# Tuning a minibinder against a Chromobacterium cupin

The target is a WbuC family cupin fold metalloprotein from Chromobacterium.

Target sequence: MQPITSKLISNDCIEAVIEESKSAPRKRTPILIHSSYDEIPQRFVNCMASDSYIKPHKHESDNQWELLTWISGEMLVIIFDDSGKILNKVEISQYCHRVIEIPQNLYHSYVPLSDCAYLEIRNCSFTYGRPEVDRTFANWAPNEGDHEVKNFTTWLKEADIGKWYEQERQLLSDNQL

Starting minibinder: MELTKENLKKEFERVVKERPKPEAIEYIEEFQREHIDKIKDNDQFQVFNKLARKLANIYGLYP

Predicted structure:
Amino acid sequence: MQPITSKLISNDCIEAVIEESKSAPRKRTPILIHSSYDEIPQRFVNCMASDSYIKPHKHESDNQWELLTWISGEMLVIIFDDSGKILNKVEISQYCHRVIEIPQNLYHSYVPLSDCAYLEIRNCSFTYGRPEVDRTFANWAPNEGDHEVKNFTTWLKEADIGKWYEQERQLLSDNQL
Amino acid sequence: MELTKENLKKEFERVVKERPKPEAIEYIEEFQREHIDKIKDNDQFQVFNKLARKLANIYGLYP
Repeated sequence: MQPITSKLISNDCIEAVIEESKSAPRKRTPILIHSSYDEIPQRFVNCMASDSYIKPHKHESDNQWELLTWISGEMLVIIFDDSGKILNKVEISQYCHRVIEIPQNLYHSYVPLSDCAYLEIRNCSFTYGRPEVDRTFANWAPNEGDHEVKNFTTWLKEADIGKWYEQERQLLSDNQL
Repeated sequence: MELTKENLKKEFERVVKERPKPEAIEYIEEFQREHIDKIKDNDQFQVFNKLARKLANIYGLYP
């Protein structure tokens, strides 16, 4: 039997899946290229509506880098320290940065600036568990679906390197009567 | 069973409806391993992909 010679993801497929994601609970949808959770490396195209929110998280297992490459639209990749302070903000787009690699043990999140898509490649082994058990979620960030998400993502788009959200929330609370 | 869009959709809908989340995920992983060598072209790859992203949306898998 002749094996499959290629796995193809067309531009039309990506555009359709971005549209599907607007009705998805998380406002994003992965197009998986790998065949199973235990295949290394994991490879998928994440298609995101402009209002999607990914809770900041990190990967603590050894050698758990993530490589992201631009496909369409625009997004910010935001890197945080353990306290939620912004260490870096990188625009991934056609005309800015197209490729970023995020090392293990750094909190990160992706904030769409438009409907967008990127290829993610992870050096992870799912032999020992599911992807969700490999993520350490930030306790200083809202959960997906929380009312605070809109305020947090608006802040992420505007905040300078060196700031953190909890500090600004505290200042706003102190100034209210 | 035959690897058609209809059969795979019915099977995933049945499994999600009838099984709790950890068991459904385990079943779908085993189903993929058993049928991975039956993917002969990109149309069948796209069928698996449609079902995989439905699972990802239901269970919040991947970033």

All structures and effects on binding here come from prediction, not from laboratory tests.

## Mutant 1: R14Q + A52Q

With R14Q + A52Q in place, the target is predicted to be engaged better than by the starting design. Binder position 14, in helix 1, has no steady target contact either way. In helix 3, A52 only grazes target L32, while the longer glutamine packs against it. That extra reach may explain the gain, though neither substitution is tested alone. The pair becomes the incumbent, the design to beat.

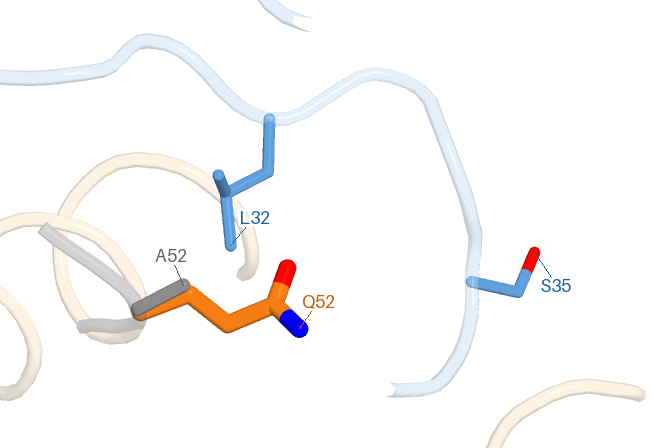
A52Q near target L32 and S35, with the old side chain in gray, the new one in orange and target residues in blue. Only one of the repeated predictions is pictured each time, with dashes for its possible hydrogen bonds; the text counts only contacts that most of the models share.

## Mutant 2: F48Y

With F48Y, predicted binding improves. F48, in helix 3, has no lasting contact with the target, but tyrosine's added hydroxyl hydrogen-bonds to the backbone of target S35. This seems to outweigh the loss of binder Q52's packing on target L32, and Y48 is kept.

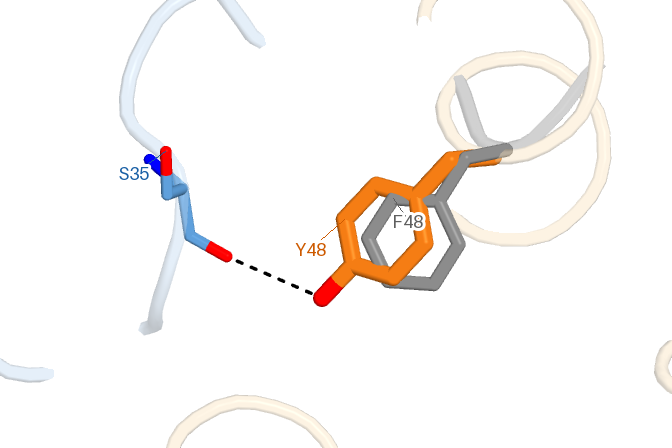
F48Y beside target S35.

## Mutant 3: Q32E

Q32E is likely a setback for binding. The helix 2 glutamine packs against target S36 and Y37 and hydrogen-bonds to the latter's backbone. Glutamate keeps the bond but loses the Y37 packing, and its charge may be unwelcome so near target D38. Q32 stays.

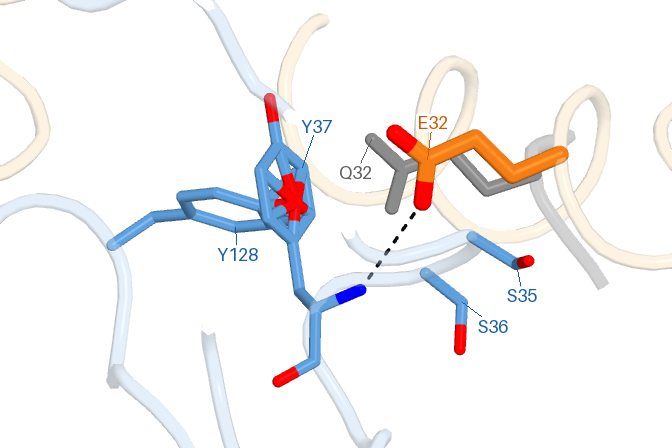
Q32E with target S35, S36, Y37 and Y128.

## Mutant 4: N49D + P63Y

The computed verdict on N49D + P63Y is strongly detrimental, with no reliable bound structure. In the incumbent, N49 in helix 3 hydrogen-bonds to the backbone of target L32. The terminal P63 rests on target F44 and bonds through its backbone to target R28 and N46. Aspartate removes a hydrogen-bond donor and tyrosine adds bulk, so either could be responsible.

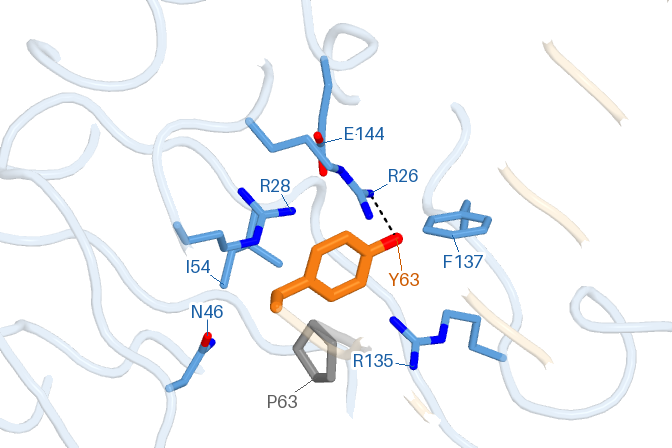
The P63Y site, with target residues including R26, R28 and N46.

## Mutant 5: Q32H + R53L

Q32H + R53L likely disfavors complex formation severely, and no dependable placement emerges. R53, in helix 3, normally lies against target V17 and T29 and forms a salt bridge with target E20, which leucine cannot do. Histidine also alters the side chain facing target S36 and Y37, so the blame cannot be divided.

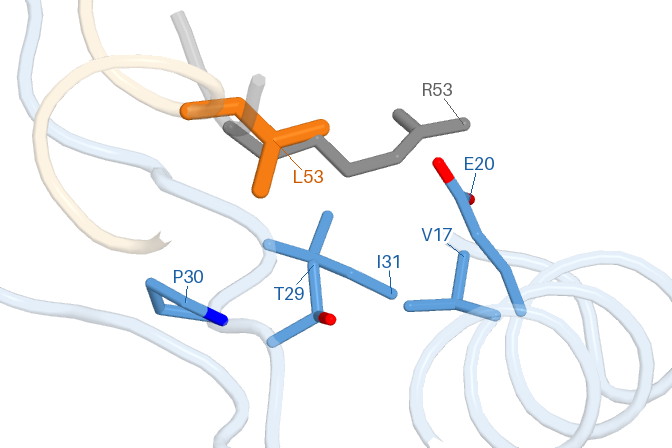
The R53L site, with target V17, E20, T29, P30 and I31.

## Mutant 6: Y62D

With Y62D in place, the modelled hold on the target is far worse than the incumbent's. Y62, in the binder's tail, nestles among target P30, L32, H34, Y37, F44 and P131 and hydrogen-bonds to H34. Aspartate instead forms salt bridges with target R26 and R28. These apparently cannot make up for emptying a largely hydrophobic pocket.

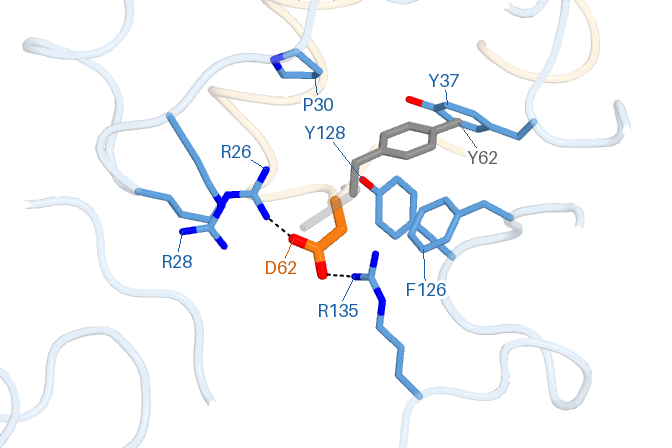
Y62D with target residues including R26, R28, P30 and Y37.

## Mutant 7: E29Y + Y62V

With E29Y + Y62V, predicted binding weakens sharply. Tyrosine at 29, in helix 2, still touches target Y37 but gives up glutamate's salt bridge to target R130. Valine at 62 retains only the packing on target P30 and the backbone bond to target R26. Both substitutions may contribute, but valine looks too small for the pocket.

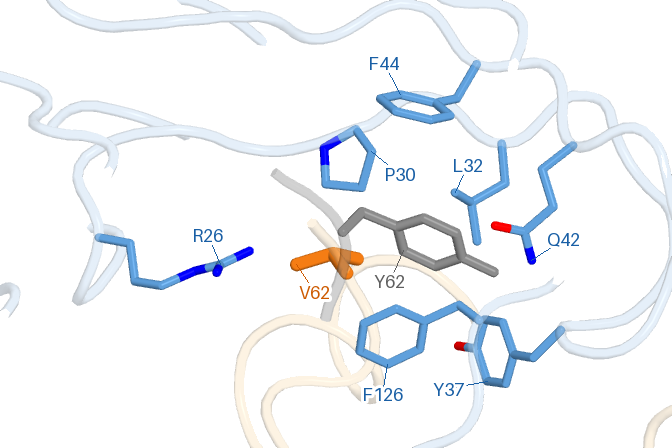
Y62V with target residues including P30, L32, Y37 and F44.

## Mutant 8: N57E

N57E is likely a major setback for binding. Like the helix 3 asparagine, glutamate packs against and hydrogen-bonds to target T29, and it also reaches target A24. Binder I25 loses touch with target Y37, but the contacts do not account for so large a drop.

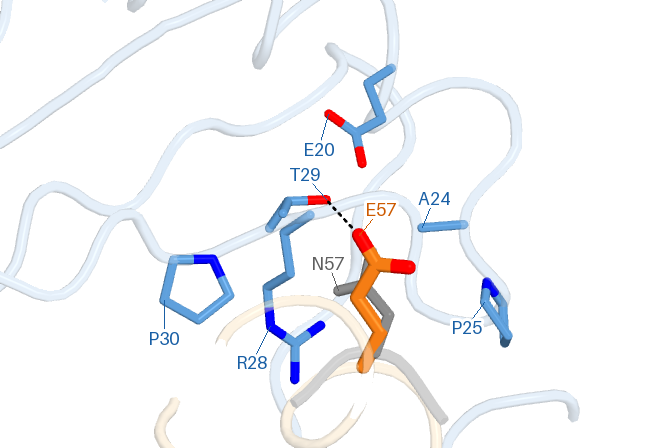
N57E with target residues including E20, A24 and T29.

## Mutant 9: I25A

The predicted verdict on I25A is detrimental. The helix 2 isoleucine leans on target Y37, whereas alanine touches target Y128 instead. Binder Q32 also loses its Y37 packing, and binder E29 its salt bridge to target R130. The larger side chain may help seat the whole helix.

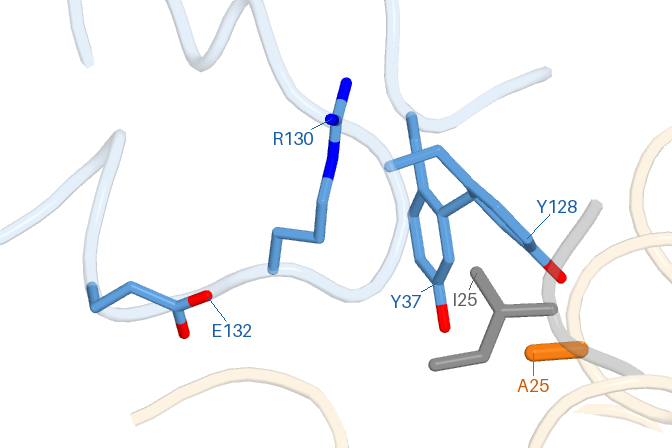
I25A with target Y37, Y128, R130 and E132.

## Mutant 10: F45W + A56D

F45W + A56D likely favors complex formation. Both sit in helix 3. Where F45 touches only target K7, tryptophan's broader ring covers target I4, K7, L8 and I9. Aspartate keeps alanine's contact with target P30 and adds a salt bridge to target R26. Binder N57 shifts from target T29 to P25, and binder G60 loses its bond to R26. Either substitution could drive the gain, and both carry forward.

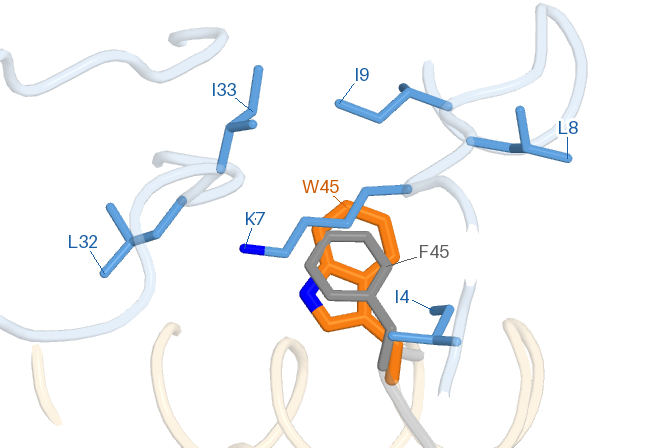
F45W with target residues including I4, K7, L8 and I9.

## Mutant 11: E29N

With E29N in place, the target is predicted to be engaged better than by the incumbent. E29 pairs with target R130 but also sits close to the like-charged target D38. Neutral asparagine trades the salt bridge for hydrogen bonds to D38's side chain and the backbone of target Y37 and D38. Replacing repulsion with bonding plausibly explains the gain, and N29 is adopted.

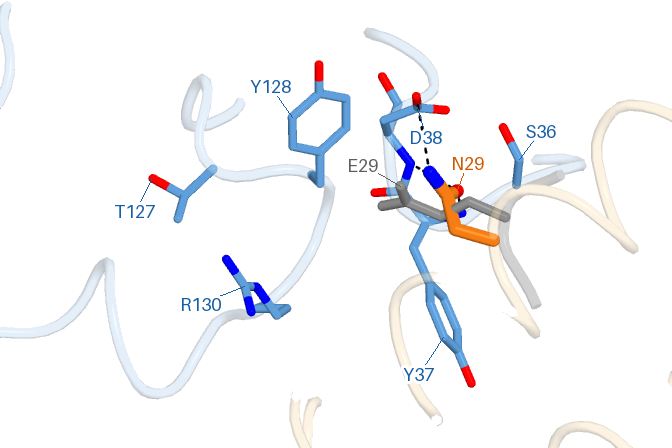
E29N with target residues including Y37, D38 and R130.

## Mutant 12: D41F + L61P

With D41F + L61P, predicted binding falls steeply, leaving no trustworthy model of the complex. D41, in the loop before helix 3, only brushes target I4, while L61 in the tail packs against target Y37. Proline could distort the backbone next to binder Y62, though the new phenylalanine may also be at fault.

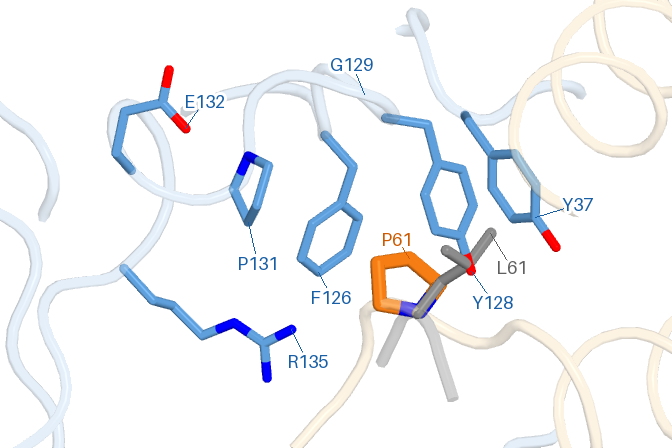
The L61P site, with target residues including Y37, F126 and Y128.

## Mutant 13: N42F + D56N

N42F + D56N is likely a serious setback for binding. N42, at the start of helix 3, hydrogen-bonds to the backbone of target S6 and L8, while phenylalanine merely packs on L8. Asparagine at 56 stays against target P30 but forfeits the salt bridge to target R26. Binder Q46 also loses its bond to L8, so several polar anchors vanish together.

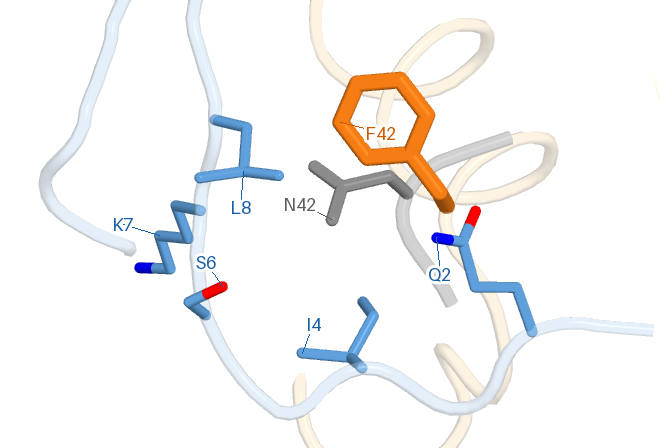
N42F with target residues including S6, K7 and L8.

## Mutant 14: L61R

The modelled verdict on L61R is strongly detrimental. Arginine packs on target Y37 as leucine does, but binder I28 loses its contact with that ring and binder N29 its bonds to target D38. The long, charged side chain may be nudging helix 2 out of position.

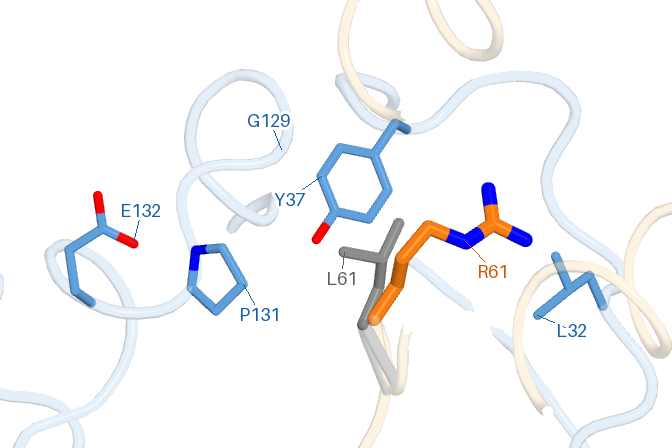
L61R with target residues including L32, Y37 and P131.

## Mutant 15: K21S + K40E

K21S + K40E likely disfavors complex formation. Position 21, in helix 2, has no steady target contact, and loop position 40 touches target M1 as either lysine or glutamate. Binder N29 and Q32 each lose a hydrogen bond to the target backbone, but the local contacts offer no clear cause.

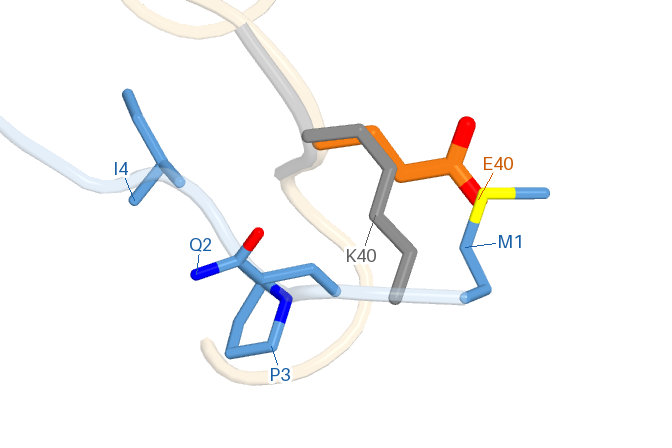
K40E beside target M1, Q2, P3 and I4.

## Mutant 16: N49D + P63N

With N49D + P63N in place, the target is predicted to be engaged less well than by the incumbent. D49 loses the bond to target L32's backbone and barely reaches that residue. N63 keeps proline's backbone bonds and adds hydrogen bonds to target H57 and E120, but stops packing on target F44. Since D49 permits a bound structure here, tyrosine looks the likelier culprit in mutant 4, although the incumbent has changed since.

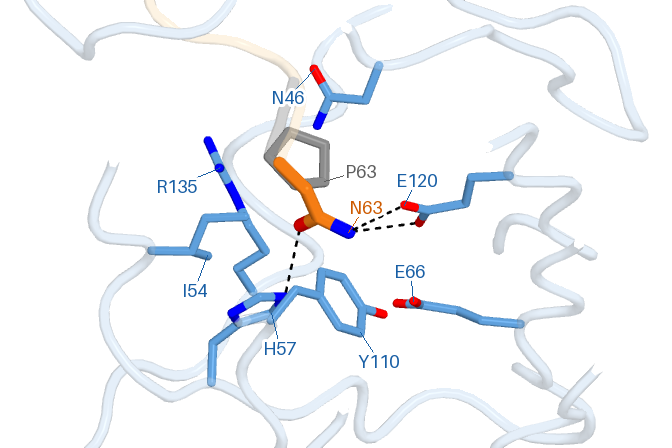
P63N with target residues including N46, H57 and E120.

## Mutant 17: R33Y + D56L

With R33Y + D56L, computed binding weakens greatly. Two salt bridges disappear, one from R33 in helix 2 to target D38 and one from D56 to target R26. Tyrosine finds no steady partner, and leucine contacts target L32 instead of P30. Charge pairing seems to matter, though the two losses cannot be separated.

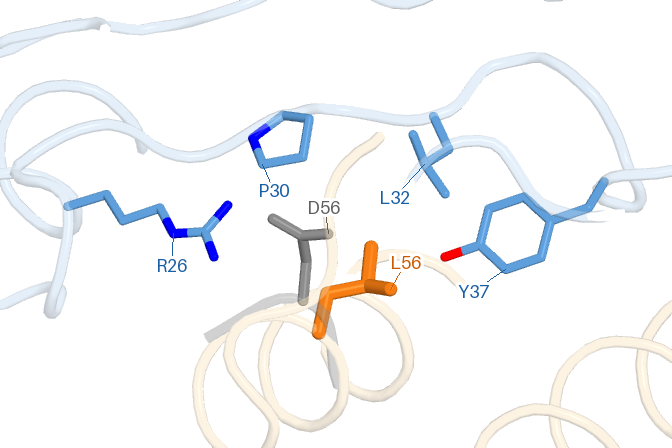
D56L with target R26, P30, L32 and Y37.

## Mutant 18: I36T + K40Y

I36T + K40Y is likely an improvement in binding. Both lie in the loop between helices 2 and 3. Threonine preserves isoleucine's contact with target S35. Lysine touches only target M1, but tyrosine's flat ring lies along target M1, Q2 and P3. That wider contact is the more apparent explanation, though it is not isolated. The pair becomes the incumbent.

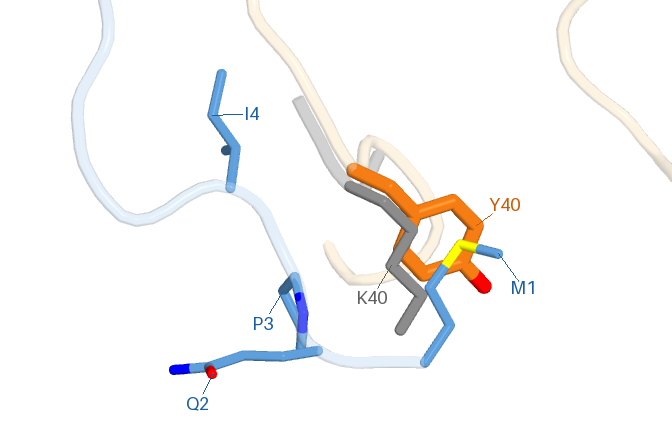
K40Y beside target M1, Q2, P3 and I4.

## Mutant 19: D41Q + N42Q

The predicted verdict on D41Q + N42Q is strongly detrimental. Binder position 41 hardly touches the target before or after. At binder position 42, glutamine keeps asparagine's amide on a longer chain, yet loses the bonds to the backbone of target S6 and L8. Together with mutant 13, this suggests the site needs an amide at just the right distance.

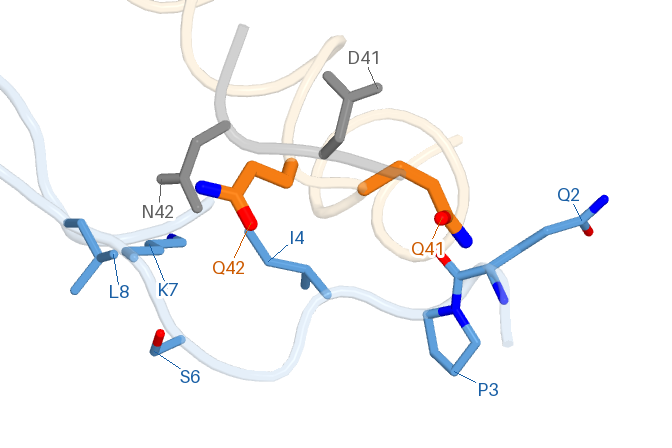
D41Q + N42Q with target residues including I4, S6 and L8.

## What this target wants

The best design is mutant 18, predicted to bind far better than the start. It carries R14Q + E29N + I36T + K40Y + F45W + F48Y + A52Q + A56D.

Final sequence: MELTKENLKKEFEQVVKERPKPEAIEYINEFQREHTDKIYDNDQWQVYNKLQRKLDNIYGLYP

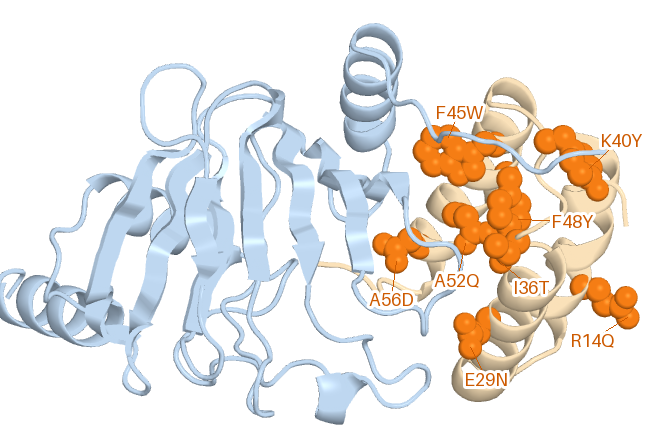
The final complex, with the target in pale blue, the binder in pale orange and side chains that differ from the start as orange spheres.

The predictions favor aromatic side chains at three binder positions. Y62 fills the pocket around target P30, L32, H34 and F44, while Y40 and W45 cover the target's N-terminal stretch. Binder I25, I28, Q32 and L61 gather around target Y37, and P63 rests on target F44. Y48 also helps when introduced, although its hydrogen bond is not among the final contacts.

For polar contacts, the models prefer neutral amides that bond to the target's backbone, namely binder N29, N42, Q46 and N49. They also favor opposite charges where binder R33 meets target D38, binder R53 meets target E20 and binder D56 meets target R26. Several of these preferences rest on paired substitutions and remain tentative.

The predictions argue against shrinking binder Y62 or I25, enlarging N42, putting proline or arginine at 61, and placing acids at 29, 32, 49 or 57. In these models, a new salt bridge or hydrogen bond can be a poor trade for packing that already fits.